A phenylalanine stands out on this target: a broad aromatic ring in an exposed strand, with acidic side chains crowded around it. Any binder that lands here has to deal with both the grease and the charge. The target is a pentapeptide repeat-containing protein from Vibrio, a family known for folding into a regular, coiled stack of short strands. Our binder is a 90-residue minibinder. One caution before we start: every structure and every binding outcome here comes out of a computer model, and nothing has been measured.

The target sequence: MTDLKNNEQYFDVSFEKIATPEQQYTDVEFEDCQFSDCDFSSVKFHRCKFTNCTFERCNLSLVDFANSKLFELKFQDSKLVGVDWTKATWPVYHSDFELSFKRCILNDSSFFGLTLNELVFDECKLHDVDFREGNFARSTMTYSDFSHSLVSA

The starting binder: GPRLDIVAYVRATDADELKGHLRDLIRRVREEAEDLSEDDLAYMESLLEQAEAAGDDFAGVVEVYRALLKFLKSRFGAKNIGLQVPRPEN

Backbone model:
Amino acid sequence: MTDLKNNEQYFDVSFEKIATPEQQYTDVEFEDCQFSDCDFSSVKFHRCKFTNCTFERCNLSLVDFANSKLFELKFQDSKLVGVDWTKATWPVYHSDFELSFKRCILNDSSFFGLTLNELVFDECKLHDVDFREGNFARSTMTYSDFSHSLVSA
Amino acid sequence: GPRLDIVAYVRATDADELKGHLRDLIRRVREEAEDLSEDDLAYMESLLEQAEAAGDDFAGVVEVYRALLKFLKSRFGAKNIGLQVPRPEN
């Protein structure tokens, strides 16, 4: 499927090779969807919701998740450079967002001030990532490089 | 490759339209899937019955259709199936 439209709900859809850098999508919901080989660099996902979605071999660098809710996401072999995760909505009554990253590049991204427990980073590059003022209890990093990242004392 | 190579990206806006797509997808699975068991056929028939019983309840038919999609992905590795619906108006 190659056509993403605003104000739609997508269930169980596989999106392959979508290349819409700098596009804006608003009020879209994705549940049980898979994104493969997509170029979403600098895309604005505003007021969107992603639940139980997988991104594989995607470019999500500079993606903007303003006012979007993110649950149960797996990122694999993907580029997430310069992502400001603080722009998303993280409901305080929810403590387990189940976000995992495998073989991803998250350099220059920010998790400043967020409470995101049990994050998983496996084989990731996390250079210059801002983790200050946050709470990341029981998160794991295996075979990952977080050189020059900022952490709270 | 996947055990079931059906392409069915469906958009629907009402219960009757979606029931039609449900019937068509089940027919295509019966024609194209290998290794269908009696339990597989019975399950798909039960989904068809649930959709018909839902009448004009679009949300109810959506849930039945989603159950079929999950079944086909899990049982047969289907990849090119999905459902798109408009978001409800406020």

That phenylalanine is the target's F11. Along its strand run E8, Q9 and Y10, with V13 and S14 just beyond, and D12, D27, E29, E31 and D32 supply negative charge nearby. The binder lays its own strand, L83 to V85, alongside, pairing backbone to backbone with F11 and Q9, and R87 continues that pairing to N7. From the binder's third helix, V62 and R66 reach F11, while R66, K70 and K73 face the acids.

The first design carries Y9→V, in a loop near the binder's start, and Q84→I, in its strand. With Y9→V and Q84→I, the overall complex is predicted to be more tightly bound. Y9 touches the target's M1 and V13 and hydrogen-bonds to the backbone of S14; V9 keeps only V13. Q84 hydrogen-bonds to E8 and Y10, and I84 simply rests against both. Perhaps the greasy isoleucine suits Y10's ring, though the two mutations came together. Both are carried into the parent sequence.

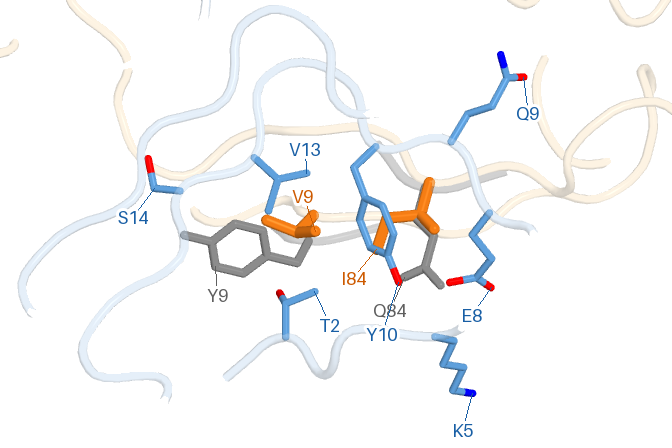
Y9→V and Q84→I in close-up, old side chains gray, new ones orange, and target residues including Y10, V13 and S14 blue. Throughout, dashed lines are the polar contacts of just the one model drawn; the text counts only contacts that most of the models share.

Next, P86→K and R87→Y, side by side at the end of the binder's strand. Adding P86→K and R87→Y to the binder should make binding weaker, by the model's estimate. R87 is a busy residue: it pairs with N7's backbone and forms salt bridges with D27 and E29. Y87 touches only Q9. K86 does gain contact with E8, where P86 had little more than a glancing touch on N7 and Q9. The likely cost is the arginine's charge, which tyrosine cannot replace. The parent sequence stays put.

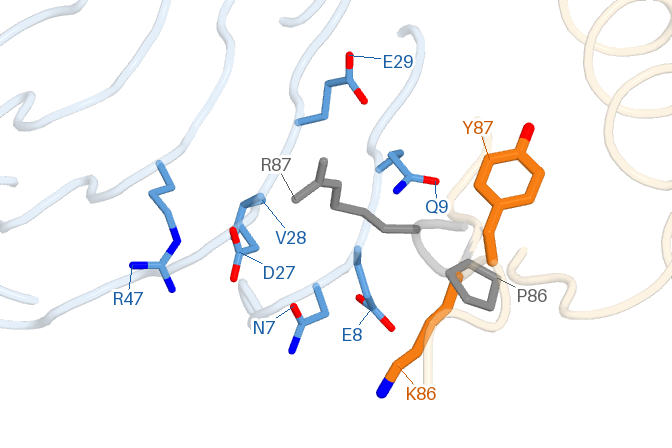
P86→K and R87→Y in close-up, with target residues including E8, Q9, D27 and E29.

Now R66→F, on the third helix, with P88→S, in the loop after the strand. R66→F with P88→S appears to impair binding to the target badly, as predicted. R66 lies on F11 and forms salt bridges with E31 and D32. F66 still covers F11 and also touches D12, E31 and D32, so contact isn't what's missing. Charge may be: phenylalanine offers those acids nothing to pair with. P88 grazes Q9, and S88 makes no lasting contact. Neither mutation is kept.

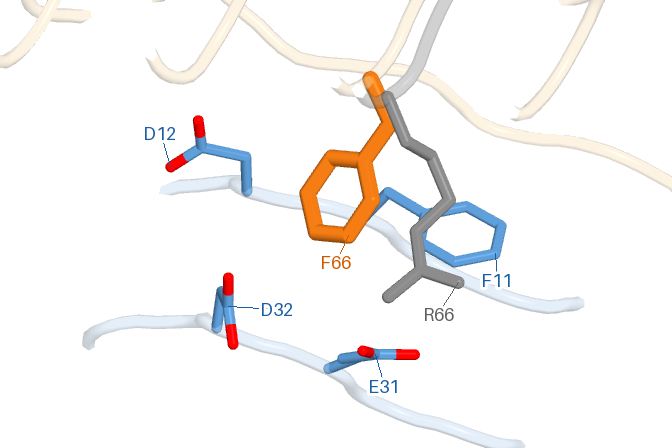
R66→F in close-up, with target residues F11, D12, E31 and D32.

The next design takes R66→Q on the helix, G82→L in the turn just before the strand, and I84→H within it. The predicted binding outcome for R66→Q, G82→L and I84→H, with the parent sequence as the point of comparison, is a heavy loss. The model finds no placement it trusts, so there are no new contacts to read. In the parent sequence, R66 meets F11, E31 and D32, G82 skims F11, D12 and V13, and I84 covers E8 and Y10. Glutamine does give up the arginine's charge, which may be part of it. We stay with the parent sequence.

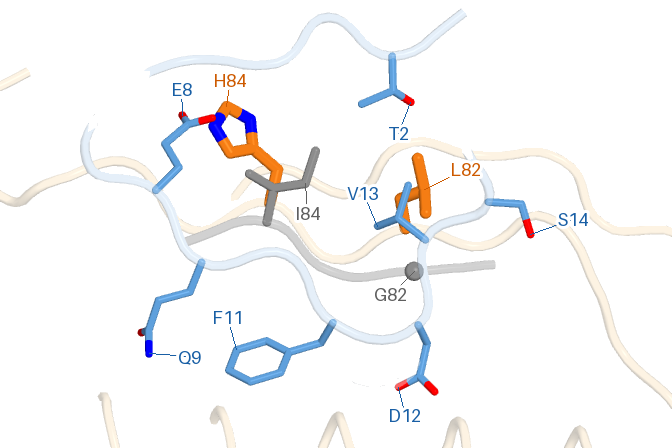
G82→L and I84→H in close-up, the variant laid onto the earlier design's pose, with target residues including E8, F11, D12 and V13.

Here we have K70→Y on the helix and V85→Y in the strand. So, the K70→Y, V85→Y variant versus the parent sequence: the variant is predicted to bind weaker. K70 has a salt bridge with D32; Y70 has a hydrogen bond to D32 and touches F11. Y85 keeps the backbone pairing with Q9 and adds a hydrogen bond to it. Elsewhere, though, V62 loses F11 and R66 loses its bridge to D32. Part of the price may be a lost positive charge among acids. Both mutations are dropped.

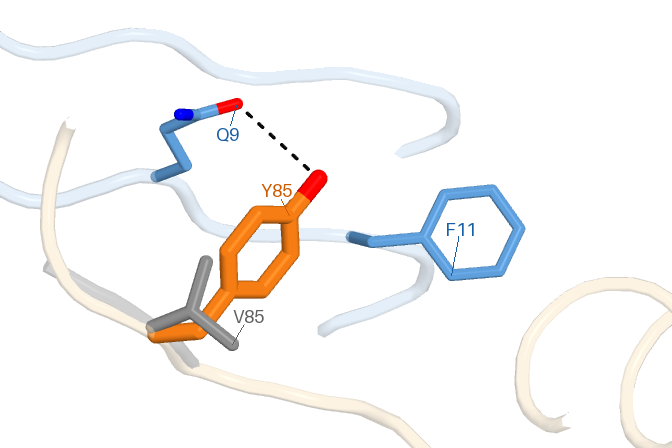
V85→Y in close-up, with target residues Q9 and F11.

Back to the first loop, for R3→P and V9→E. Variant R3→P, V9→E: predicted affinity, a gain. Residue 3 touches nothing before or after. V9 rests on V13, whereas E9 hydrogen-bonds to T2, a polar match that may help. It isn't free: R66 and K70 both lose their salt bridges with D32, and K73 loses a hydrogen bond to D12's backbone. The contacts alone don't settle why the balance is favorable. Both mutations join the parent sequence.

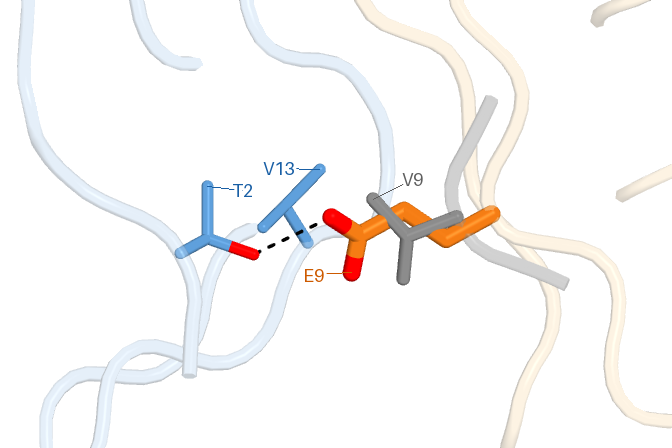
V9→E in close-up, with target residues T2 and V13.

The next three mutations are L69→Y on the helix, and I84→S and P86→N in the strand. With L69→Y, I84→S and P86→N, the overall complex is predicted to be far more loosely bound. That's awkward, because contacts are gained. Y69 keeps L69's contact with D12 and adds F11 and a hydrogen bond to D32; N86 gains a backbone hydrogen bond to E8. S84 still touches Y10, as I84 does, but it is small and polar, which may suit that ring less well. The parent sequence is unchanged.

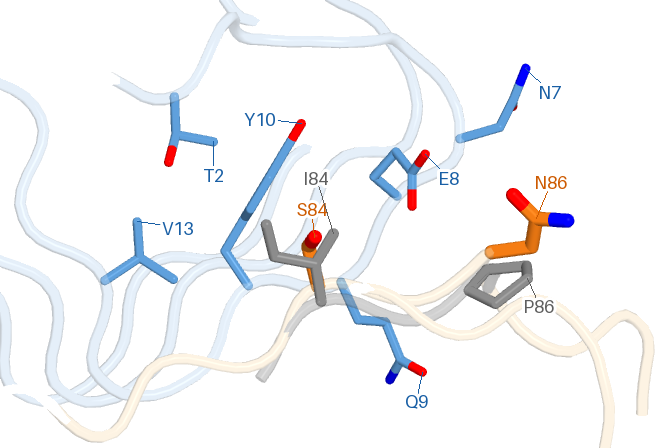
I84→S and P86→N in close-up, with target residues including N7, E8, Q9 and Y10.

Now two neighbors, G82→E in the turn and L83→A at the start of the strand. Adding G82→E and L83→A to the binder should make binding much weaker, on the model's prediction. L83 pairs with F11 through the backbone and covers it with its side chain; G82 just skims F11 and D12. For the variant, the model offers no trustworthy position for either residue. Alanine has far less greasy surface to give F11, a plausible reason, but glutamate arrives at the same time. Neither goes forward.

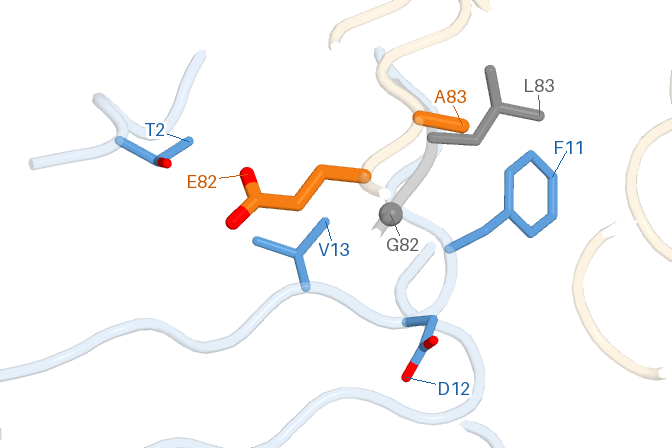
G82→E and L83→A in close-up, with target residues T2, F11, D12 and V13.

We return to position 9 with E9→Y, joined by V85→K in the strand. E9→Y with V85→K appears to impair binding to the target, again as a prediction. E9's hydrogen bond to T2 disappears, and Y9 settles on V13 instead. K85 keeps the backbone pairing with Q9, adds a hydrogen bond to Q9 and reaches F11, while R87 picks up E29. So the strand looks no poorer; losing the polar link to T2 may matter more. The parent sequence holds.

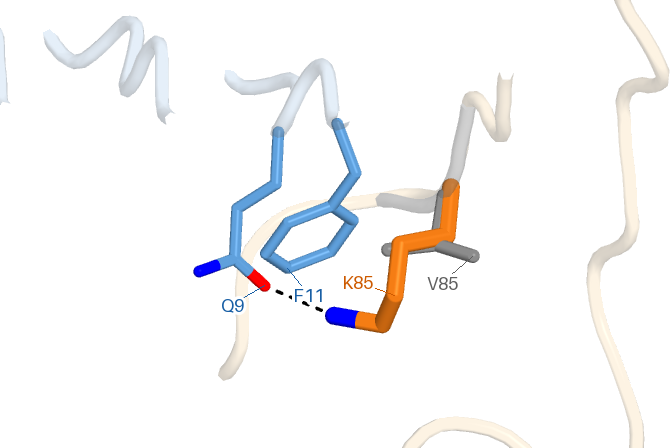
V85→K in close-up, with target residues Q9 and F11.

Three mutations now: E9→N in the loop, I84→R in the strand, R87→A just after it. The predicted binding outcome for E9→N, I84→R and R87→A, with the parent sequence as the point of comparison, is a loss. N9 has no steady contact, so T2 is let go. R84 keeps Y10 and adds V13. A87 still pairs with N7's backbone and touches E8, but it loses Q9 and D27. Alanine has no charge to offer the acids here, a likely part of the cost. None of the three is kept.

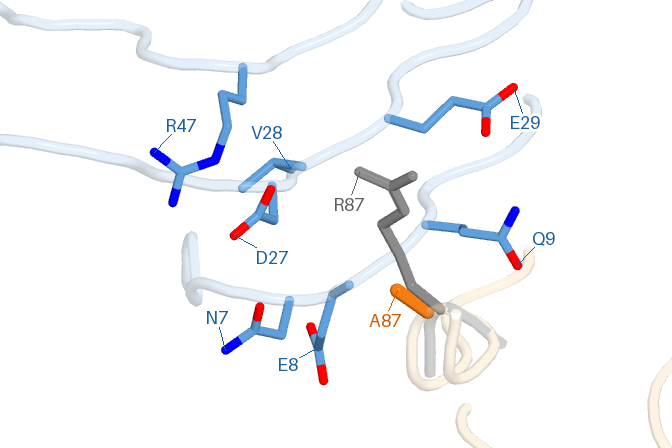
R87→A in close-up, with target residues including N7, E8, D27 and E29.

The turn again, with G82→H and L83→Y. So, the G82→H, L83→Y variant versus the parent sequence: the variant is predicted to bind far weaker. G82's light touch on F11 and D12, and L83's pairing and greasy contact with F11, give way to a pose the model can't vouch for. Tyrosine is hardly small, so lack of bulk won't explain this one. Perhaps the turn simply needs glycine, which has no side chain to accommodate. The parent sequence remains.

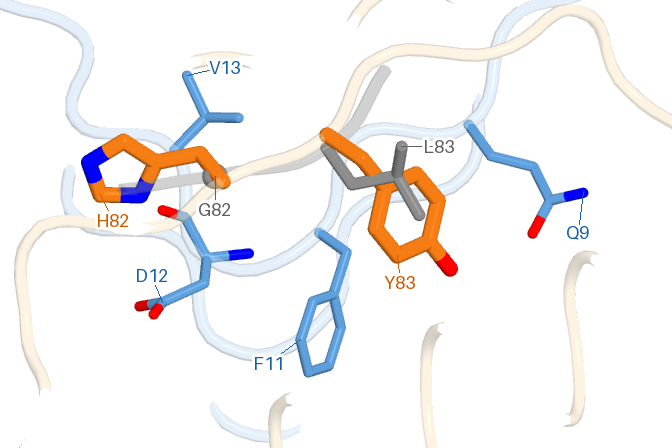
G82→H and L83→Y in close-up, with target residues Q9, F11, D12 and V13.

Next, E9→T in the loop and P86→E in the strand. Variant E9→T, P86→E: predicted affinity, a loss. T9 trades the hydrogen bond to T2 for contact with V13. E86 does little more than P86 did, skimming N7, E8 and Q9. I84 gains E8 and R87 gains E29, yet the prediction still falls. An extra negative charge beside E8 may be unwelcome. Both mutations are set aside.

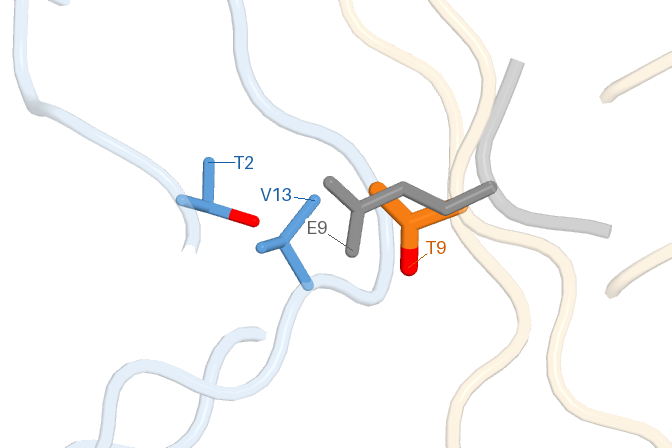
E9→T in close-up, with target residues T2 and V13.

Three adjacent strand positions change in this design: I84→T, V85→I and P86→R. With I84→T, V85→I and P86→R, the overall complex is predicted to be far more loosely bound. On paper, little is lost. T84 touches Y10 and also E8; I85 keeps its pairing with Q9 and adds F11; R86 brushes N6, N7 and Q9; R87 gains E29. The contacts don't explain the drop, and it's better to say so than to invent a reason. The parent sequence stands.

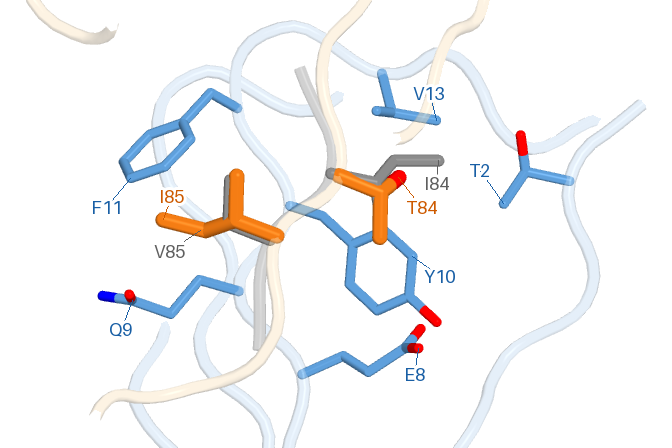
I84→T and V85→I in close-up, with target residues including E8, Q9, Y10 and F11.

Now V10→P in the first loop, S46→A on the second helix and P88→M after the strand. Adding V10→P, S46→A and P88→M to the binder should make binding tighter, the model predicts. Positions 10 and 46 touch nothing before or after. P88 only grazes Q9; M88 forms a backbone hydrogen bond to it, perhaps because proline's ring restricts its backbone. S88 had that freedom too and found no contact, so freedom alone isn't enough. Elsewhere, E9 adds a hydrogen bond to S14's backbone and R11 one to D3's, while V85's side chain lets go of Q9. All three mutations are carried forward.

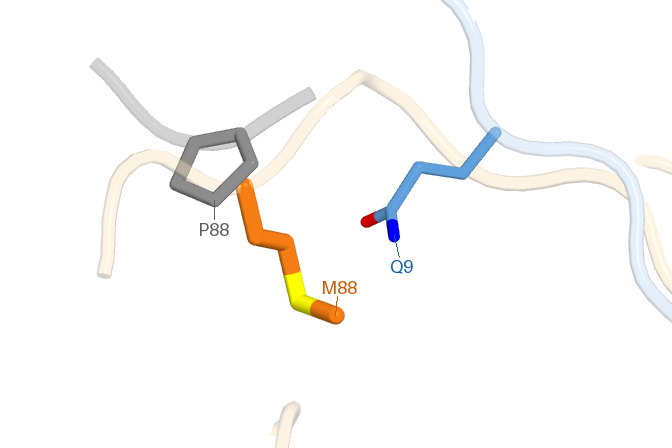
P88→M in close-up, with target residue Q9.

The next design has A59→S on the third helix, V85→L in the strand and M88→P, which restores the earlier proline. A59→S, V85→L and M88→P together appear to impair binding to the target severely, in the prediction. Position 59 is away from the target throughout. L85 keeps its pairing with Q9 and gains F11, and R66 regains a salt bridge with D32. Against that, P88 loses the backbone hydrogen bond to Q9, which may contribute but hardly accounts for so large a fall. The parent sequence is kept.

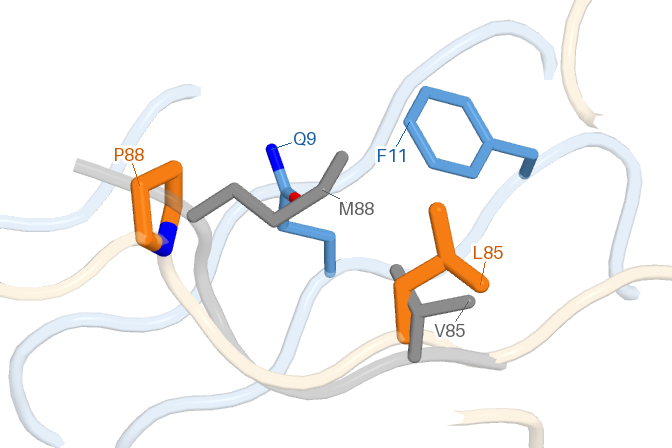
V85→L and M88→P in close-up, with target residues Q9 and F11.

Then E9→L in the loop, L69→R on the helix and I84→Y in the strand. The predicted binding outcome for E9→L, L69→R and I84→Y, with the parent sequence as the point of comparison, is a severe loss. E9 holds T2 and S14's backbone and touches V13; L69 sits on D12; I84 covers E8, Y10 and V13. The model can't place any of the replacements with confidence. Leucine can't make the glutamate's hydrogen bonds, one likely factor among three changes. The parent sequence does not move.

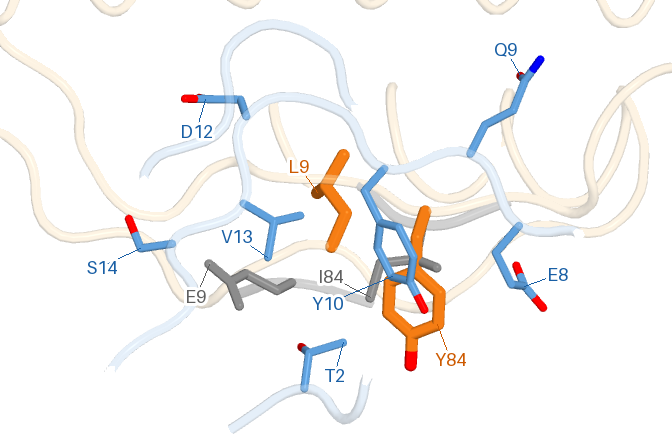
E9→L and I84→Y in close-up, with target residues including T2, Y10, V13 and S14.

So the best design is the parent sequence as it stood after V10→P, S46→A and P88→M, along with R3→P, Y9→E by way of valine, and Q84→I. It is predicted to bind far better than the starting design.

The final binder: GPPLDIVAEPRATDADELKGHLRDLIRRVREEAEDLSEDDLAYMEALLEQAEAAGDDFAGVVEVYRALLKFLKSRFGAKNIGLIVPRMEN

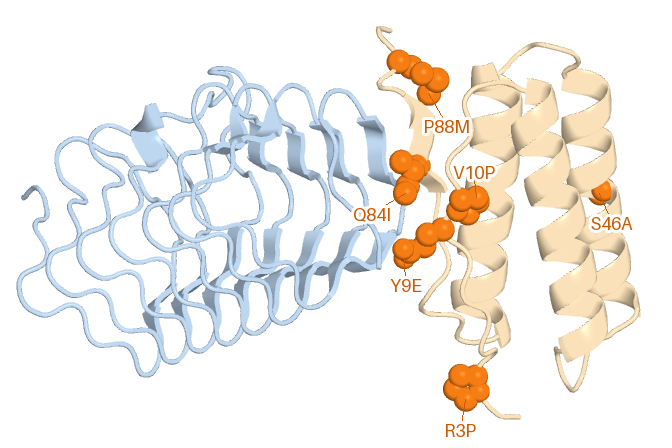
The whole final complex, target pale blue and binder pale orange, with the side chains that differ from the start as orange spheres.

What does this target want from a binder, then? The predictions favor a strand laid along F11, Q9 and N7, with a leucine at 83 to cover F11 and glycine kept at 82. Every change at those two positions scores far worse, though never on its own. At 84 they favor isoleucine over Y10: serine, threonine, histidine, arginine and tyrosine all arrive in losing designs. Valine at 85 also looks worth keeping, since even replacements that gain contacts come with losses.

Around that strand, the acids call for positive charge. Arginine at 87 faces D27 and E29, and arginine at 66 faces E31 while lying on F11; avoid uncharged substitutes at either. On the helix, leucine at 69 beside D12 is the safer choice. At 9, glutamate is favored for its hydrogen bonds to T2 and S14's backbone, and tyrosine, asparagine, threonine and leucine all fare worse in its place. At 88, methionine with its backbone bond to Q9 is favored over proline or serine. Most of these mutations traveled in company, so treat each lesson as a strong hint about the model's preferences, and remember that more contacts did not reliably mean a better prediction.